Student: The target is a PaaI family thioesterase from Alphaproteobacteria, and the binder is a nanobody.

Target: MTTDVLADHPEGTLLHTMGHRRTIRFDEETGHVLLEFEAKASQCHSGNIVQGGFVTGWIDSAMAHAIIAKTGGTLIPLSLDIKIAFYAAAHPGIVRAEGWIERLGKRTAFVEGQLTDVDGTIIAKGMSTVRLVPAPDQRP

Starting nanobody, numbered sequentially: QVQLVESGGGLVRTGGSLRLSCAASGSGVRIALAKWYRQAPGLQREWIATIYGIGETAYASSVEGRFTGSRENEETVYLYLNNLEPEDTAVYYCEVSPPNSFDNYWGQGTQVTVSS

Folding the sequences together gives this model.
């Protein structure tokens, strides 16, 4: 495990809410990330199967962080669409969301991602078009 | 149509090594994720390794420490088989997940035979 630039998120943050455990890779040169989350029973419907919205959310997080890694956080991706194909049910336990940049333009980017279980079985794949906007100015 | 080619199999003595490759050459397909499986005669197919798009790897416990997966480039991955034993005799397959596609593809397999 390398330095986890996303570790120790306080309670109430989005990553904490999503169940982030660690950042396996966060490649700032290419904009390619691999994030690890814990899927919890509280995210499941009656069949001990994680609701698709959480699956989508994990992949969306990885895709967004690909942009953050590439731009050093100077640009914020605003999703214009998210398309997801579901291959297998997700269950409580460890899942890994990979996100990468397929094409980076000046005002838009095309990002892709996938969610796998611990052995790499594909749970879902995602694609998204994002609008790139400057990050908010931070003032004292 | 996507054409995946596994290669590098063969006959090797116990303790030997081989390098398997999985390539989508000639089709322009890139690899976002690759998985290696093996199947011995009369047995079910067994997952043995995953190679993520960023190059990170994961292994089944039966091969961890002996097998190493790697990415050569966007179209080719390798599986290094070290300290081979007769129990490793199987047909080895790769499954490839390309980017910007919801399809998955399999190769035809490459035979690995480990003799005493």
């Amino acid at each position: 495990m390398t330095t986890d630039v996303l570790a120790d998120h306080p309670e109430g943050t989005l990553l904490h809410t999503m169940g982030h455990r660690r950042t396996i890779r966060f490649d700032e040169e290419t904009g390619h990330v691999l994030l690890e989350f814990e899927a919890k029973a509280s995210q499941c419907h009656s069949g001990n199967i994680v609701q698709g919205g959480f699956v989508t959310g994990w992949i969306d997080s990885a895709m967004a962080h690909a942009i953050i890694a590439k731009t050093g956080g100077t640009l914020i991706p605003l999703s214009l669409d998210i398309k997801i194909a579901f291959y297998a049910a997700a269950h409580p336990g460890i899942v890994r969301a990979e996100g990468w940049i397929e094409r980076l333009g000046k005002r838009t980017a095309f990002v892709e991602g996938q969610l796998t279980d611990v052995d790499g079985t594909i749970i879902a794949k995602g694609m998204s078009t994002v609008r790139l906007v400057p990050a908010p100015d931070q003032r004292p | 149509q996507v054409q995946l080619v596994e290669s590098g199999g063969g006959l090797v003595r116990t303790g030997g090594s081989l390098r398997l490759s999985c390539a989508a050459s000639g089709s322009g397909v890139r690899i976002a994720l690759a998985k290696w499986y093996r199947q011995a005669p009369g047995l079910q197919r067994e997952w043995i390794a995953t190679i993520y798009g960023i190059g990170e790897t994961a292994y089944a416990s039966s091969v961890e420490g002996r097998f190493t997966g790697s990415r050569e480039n966007e179209e080719t991955v390798y599986l290094y088989l070290n300290n081979l034993e007769p129990e490793d005799t199987a047909v080895y397959y790769c499954e490839v997940s390309p980017p910007n596609s919801f399809d998955n593809y399999w190769g035809q397999g490459t035979q690995v035979t480990v003799s005493s």

Tutor: All structures and binding outcomes here are computer predictions, not measurements.

Student: The first trial is T50E. In the binder's CDR2, T50 hydrogen-bonds to the backbone of target D119 and rests against G120. Is binding gained or reduced?

Tutor: Reduced, by prediction, and no reliable pose emerges. Glutamate is longer and would bring a negative charge near D119, which may explain it. The starting sequence remains the working design.

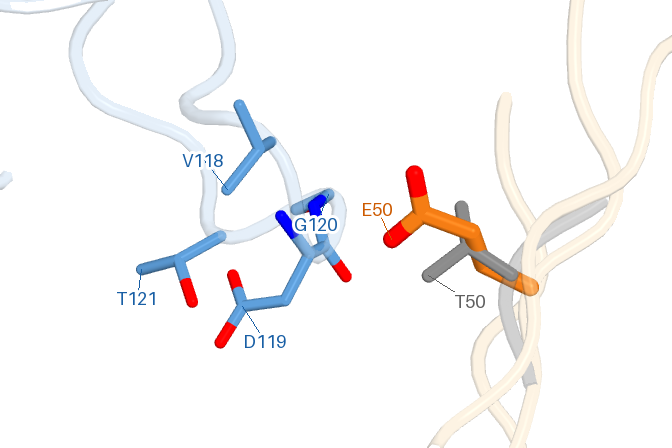
T50E overlaid on the earlier pose by target D119 and G120, with the old side chain gray, the new one orange and target residues blue. Throughout, dashed lines are the polar contacts of just the one model drawn; the description keeps to bonds found in a majority of the models.

Student: S97, in CDR3, hydrogen-bonds to target K125. How does S97I affect affinity?

Tutor: Predicted affinity decreases, and the binder's placement becomes uncertain. Isoleucine cannot make that side-chain bond, and its branched shape may fit poorly here. We keep serine.

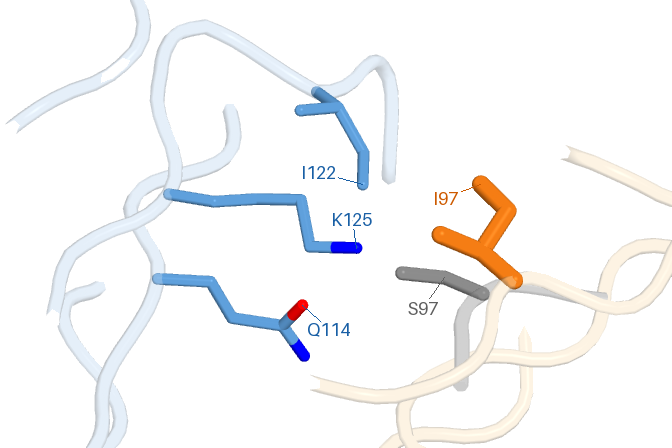
S97I with target Q114, I122 and K125.

Student: G53, in CDR2, makes a backbone hydrogen bond to target E98. Is G53D worth synthesizing for tighter binding?

Tutor: No, it is predicted to bind worse, with no dependable pose. An aspartate beside E98 probably suffers charge repulsion, so we leave it out.

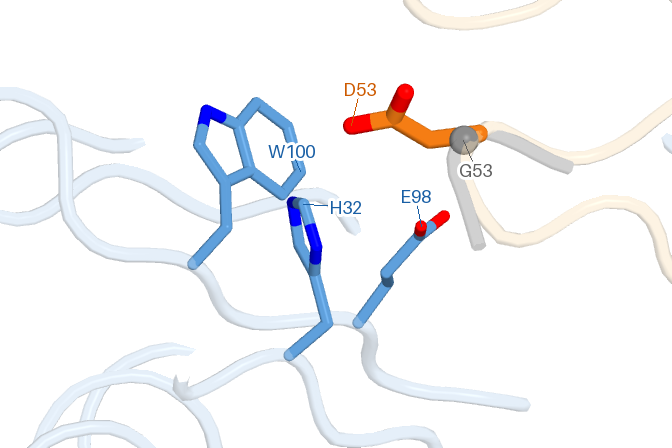
G53D with target H32, E98 and W100.

Student: In CDR3, S97 and the backbone of D103 both hydrogen-bond to target K125. What would you expect from S97F with D103N?

Tutor: Probably nothing: predicted binding is about the same, so the working design stands. F97 lies against target I122, while N103 has no lasting contact. Binder P98 gains a backbone bond to target K125, and binder N100 a bond to target E112. Gains and losses may cancel, but position 97 can evidently hold a large side chain, at least in this pair.

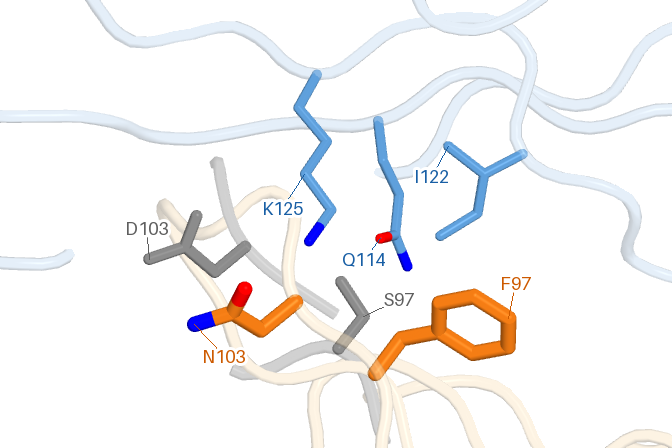
S97F and D103N with target Q114, I122 and K125.

Student: L33, in CDR1, sits against target Q114. Does L33Q gain or lose binding?

Tutor: It loses, in the prediction, and finds no convincing pose. Glutamine is similar in size but polar, suggesting that this spot prefers nonpolar packing. Leucine stays.

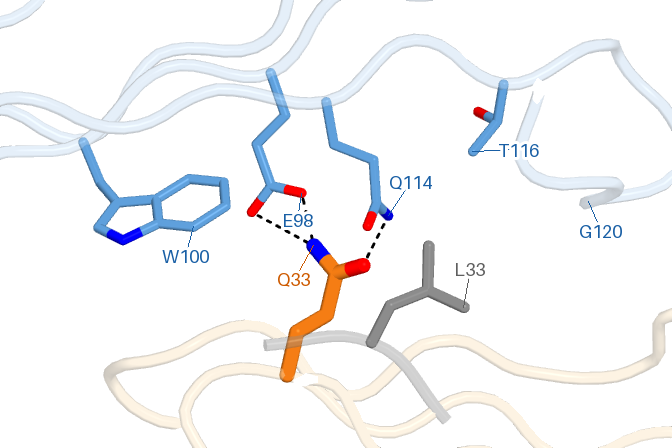
L33Q with target W100, Q114 and T116.

Student: Back to G53 and its backbone bond to target E98. Evaluate the effect of G53K on affinity.

Tutor: Predicted affinity increases greatly, and this becomes the working design. K53 keeps the backbone bond and lies along target H32 and W100. Binder L33 also reaches target T116 and I122, while binder T50 loses its bond to D119. Lysine's long carbon chain probably covers ring surfaces that glycine left bare, and its charge suits the acidic neighborhood of E98.

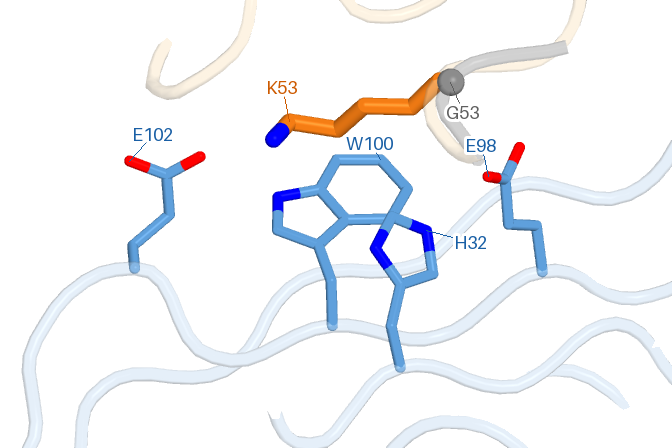
G53K with target H32, E98, W100 and E102.

Student: Next door, I54 touches target R25 and H32, and its backbone bonds to E98. Would I54F be worth making?

Tutor: No, predicted binding is far worse, and the pose is unreliable. The rigid ring may be too bulky for the space by R25 and H32. We keep isoleucine.

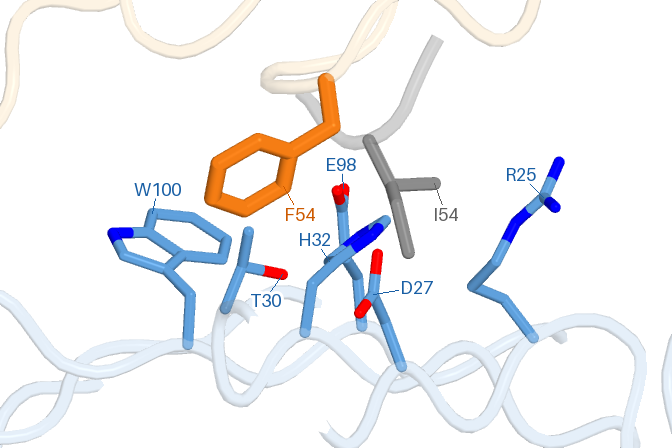
I54F with target R25, D27, H32 and E98.

Student: Binder L33 now contacts target Q114, T116 and I122. What should L33R do to binding?

Tutor: Probably weaken it greatly, so leucine stays. The model cannot place this variant with confidence. Arginine would push a long, charged group into a partly nonpolar patch, and like the glutamine result, this suggests a need for a hydrophobic residue.

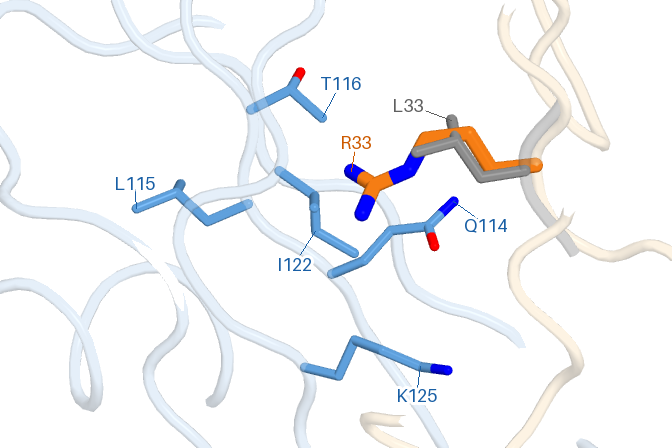
L33R overlaid on the earlier pose by target Q114, T116 and I122.

Student: Is binding gained or reduced with I54T, at the residue that leans on target R25 and H32?

Tutor: Sharply reduced, by prediction, with no settled pose. Threonine branches like isoleucine but is smaller and more polar, so it probably fills the space poorly. The working design is unchanged.

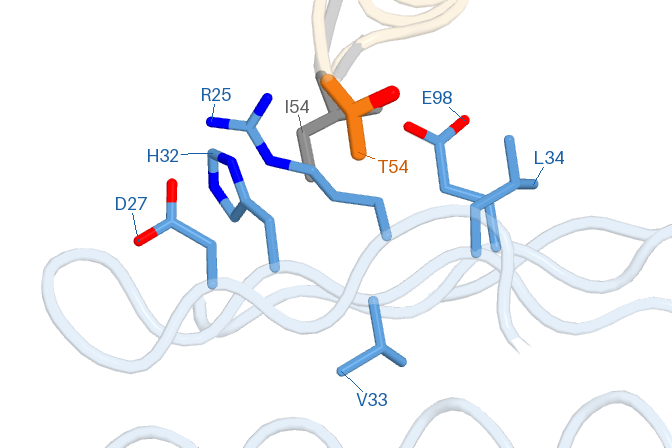
I54T with target R25, H32, L34 and E98.

Student: In CDR3, P99 only grazes target W100, E102 and E112. N100 hydrogen-bonds to E102 and, through its backbone, to E112. How do P99R and N100G together affect affinity?

Tutor: Predicted affinity increases, and both join the working design. R99 forms a salt bridge with target E102, and G100 keeps the backbone bond to E112. Binder R30 loses its own bridge to E102, and binder D103 its backbone bond to K125. Arginine may be better placed at 99, with glycine letting the loop adjust, but neither change can be credited alone.

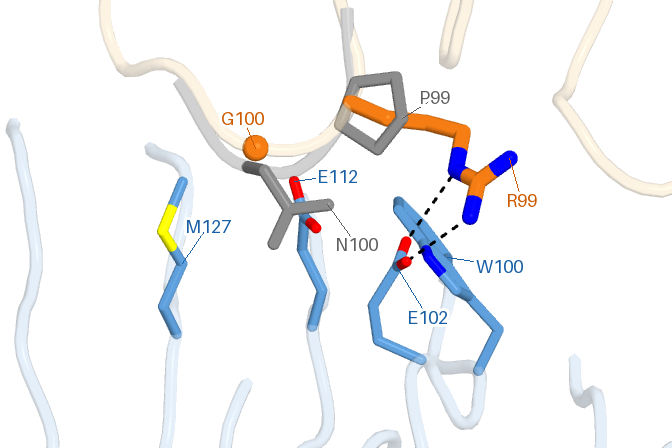
P99R and N100G with target W100, E102 and E112.

Student: Binder T50 now just brushes target G120, and S101 in CDR3 makes a backbone bond to target K125. Is T50S with S101N worth synthesizing?

Tutor: No, the pair is predicted to bind far worse, and we keep neither. S50 bonds to the backbone of target D119, and N101 retains the K125 bond. However, binder L33 loses contact with target Q114, and binder K35 loses its bond to the G120 backbone. Those CDR1 losses may outweigh the new bond, though which change causes them is unclear.

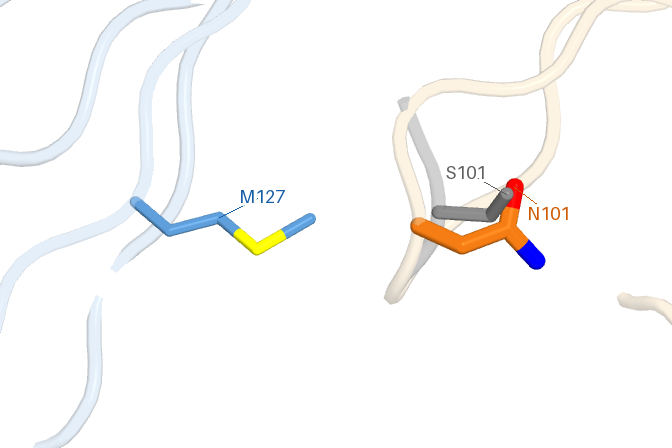
S101N with target M127.

Student: K35, in CDR1, bonds to the backbone of target G120 and touches G120 and I122. Binder S97 rests against target K125. What do you expect from K35R with S97R?

Tutor: Much weaker predicted binding and no trustworthy pose, so both are dropped. The arginines may crowd the target loop around I122, or R97 may repel K125. Either change could be responsible.

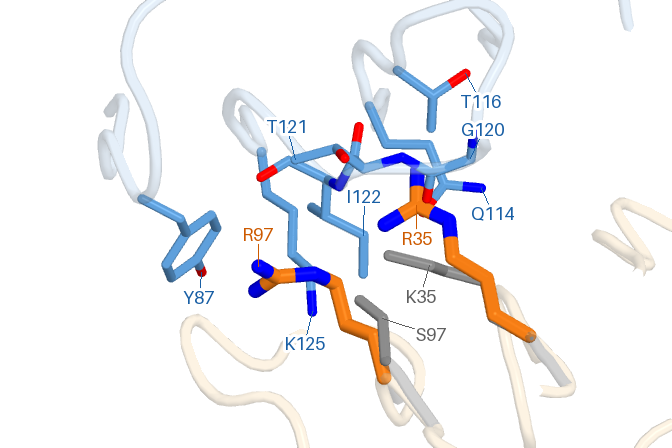
K35R and S97R overlaid on the earlier pose by target G120, I122 and K125.

Student: Take binder I54 again, against target R25 and H32 with its backbone bonded to E98. Does I54L gain or lose binding?

Tutor: It loses heavily in the prediction. L54 still touches R25 and H32 and adds target D27, but the backbone bond to E98 disappears. Leucine has the same size and branches farther out, which may shift the backbone. Together with phenylalanine and threonine, it suggests that isoleucine's particular shape and nonpolar bulk both matter, so I54 stays.

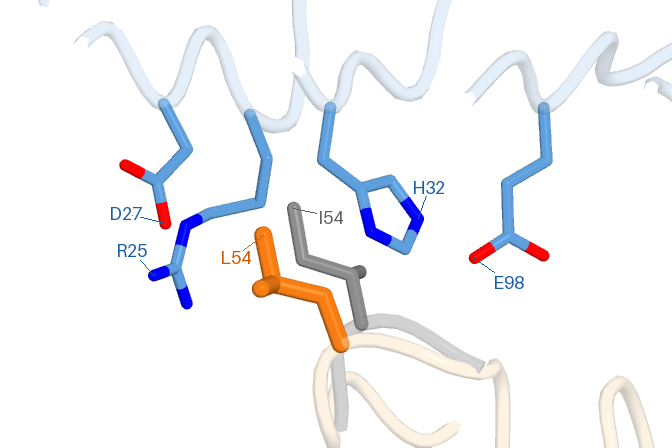
I54L with target R25, D27, H32 and E98.

Student: Binder K53 lies along target H32 and W100, with a backbone bond to E98. What is the effect of K53Q on affinity?

Tutor: Predicted affinity decreases, and we keep lysine. Q53 preserves those contacts, while binder R30 regains its bridge to target E102 and binder T50 its bond to D119. The contacts therefore don't explain the drop. Loss of positive charge near E98 is a plausible cause, consistent with the aspartate result.

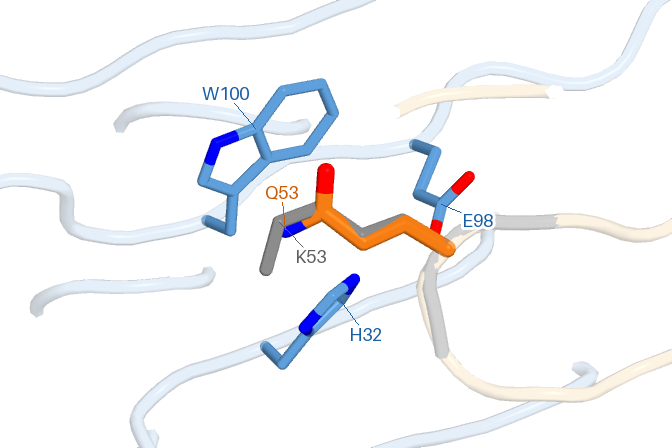
K53Q with target H32, E98 and W100.

Student: Y52, in CDR2, presses against target L34 and E98 and hydrogen-bonds to T116. Is Y52V worth making?

Tutor: No, it is expected to bind far worse, and its pose is uncertain. Valine lacks both the broad ring and the hydroxyl, so it probably cannot span those strands. Tyrosine stays.

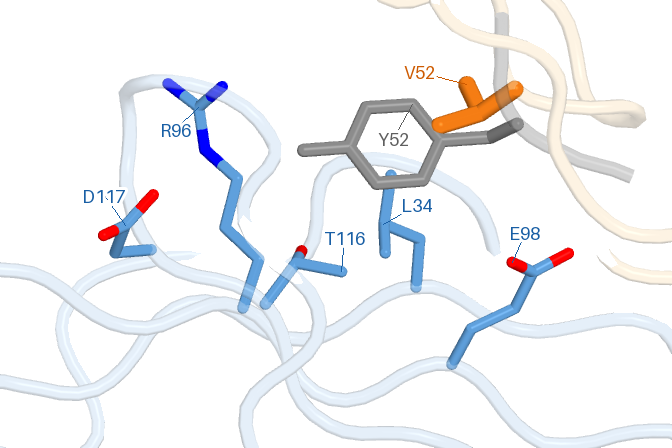
Y52V with target L34, E98 and T116.

Student: N104, in CDR3, makes only glancing contact with target Y87, I122 and K125. What would N104Y do to binding?

Tutor: Probably nothing; the prediction is about level, so we keep asparagine. Y104 does settle against I122, but this position may be too peripheral for extra packing to help.

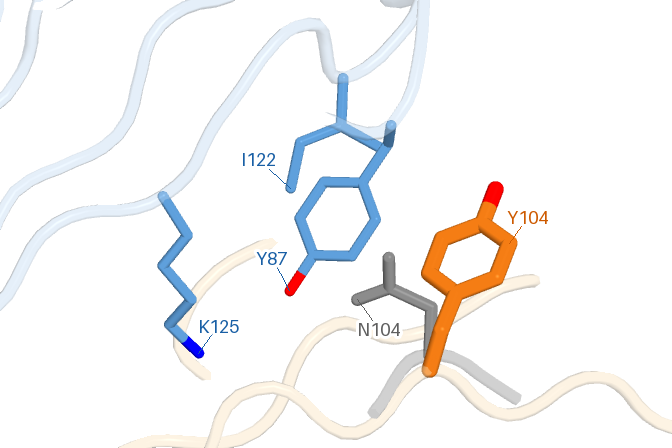
N104Y with target Y87, I122 and K125.

Student: Binder Y52 contacts target L34, E98 and T116. E56, also in CDR2, touches target I24 and L34 and forms a salt bridge with R25. Is binding gained or reduced with Y52G plus E56Y?

Tutor: Greatly reduced, by prediction, with no credible pose, and neither is kept. Removing the ring at 52 could be enough, given the valine result. Losing the salt bridge may add to it, but this trial cannot separate the two.

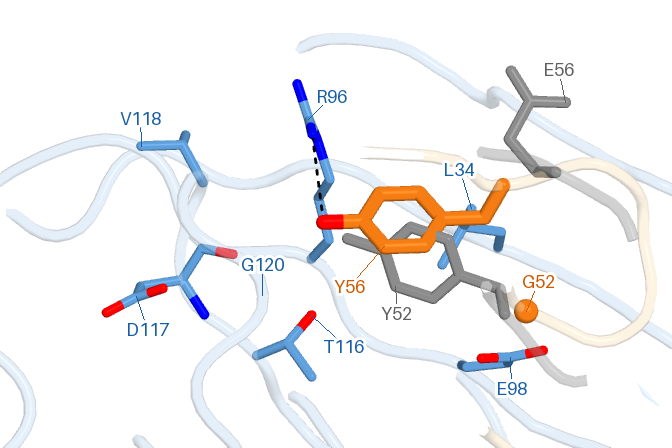
Y52G and E56Y with target L34, R96, E98 and T116.

Student: P98, in CDR3, makes a backbone bond to target K125. Evaluate P98V's effect on affinity.

Tutor: Predicted affinity increases, and the change enters the working design. V98 keeps that bond. Binder E95 now touches target I122, binder S97 bonds to target Q114, and binder F102 reaches target I84, although binder A32 loses its backbone bond to Q114. Since the gains lie at other residues, removing proline's backbone constraint may let CDR3 seat better.

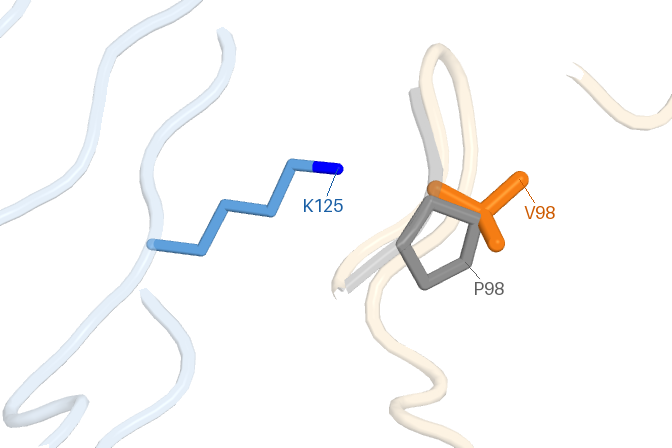
P98V with target K125.

Student: Which design is best overall?

Tutor: The one carrying G53K, P98V, P99R and N100G. Its predicted binding is far better than the starting nanobody's, and its interface is modelled with confidence.

Final sequence: QVQLVESGGGLVRTGGSLRLSCAASGSGVRIALAKWYRQAPGLQREWIATIYKIGETAYASSVEGRFTGSRENEETVYLYLNNLEPEDTAVYYCEVSVRGSFDNYWGQGTQVTVSS

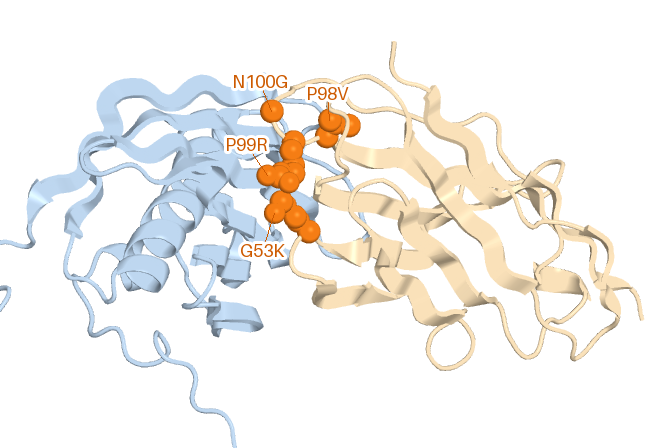
The final complex, with the target pale blue, the binder pale orange and side chains that differ from the start as orange spheres.

Student: What does this target want from a binder?

Tutor: The predictions favor a closely fitted CDR2 across the target's strands: tyrosine at 52 against L34, E98 and T116, a long, positive side chain at 53 along H32 and W100, and isoleucine at 54 by R25 and H32. In CDR1, they favor hydrophobic leucine at 33 against Q114 and I122. In CDR3, they favor valine over proline at 98, and arginine at 99 facing target E102, paired with glycine at 100, while backbone bonds hold target E112 and K125.

Binder K35 at target G120, E56 at target R25 and F102 against target K83 to A85 and K125 to M127 also carry the modelled interface, though none is changed alone. The predictions argue against acidic residues at binder positions 50 and 53, polar or charged ones at 33, small ones at 52, and even a close substitute for isoleucine at 54.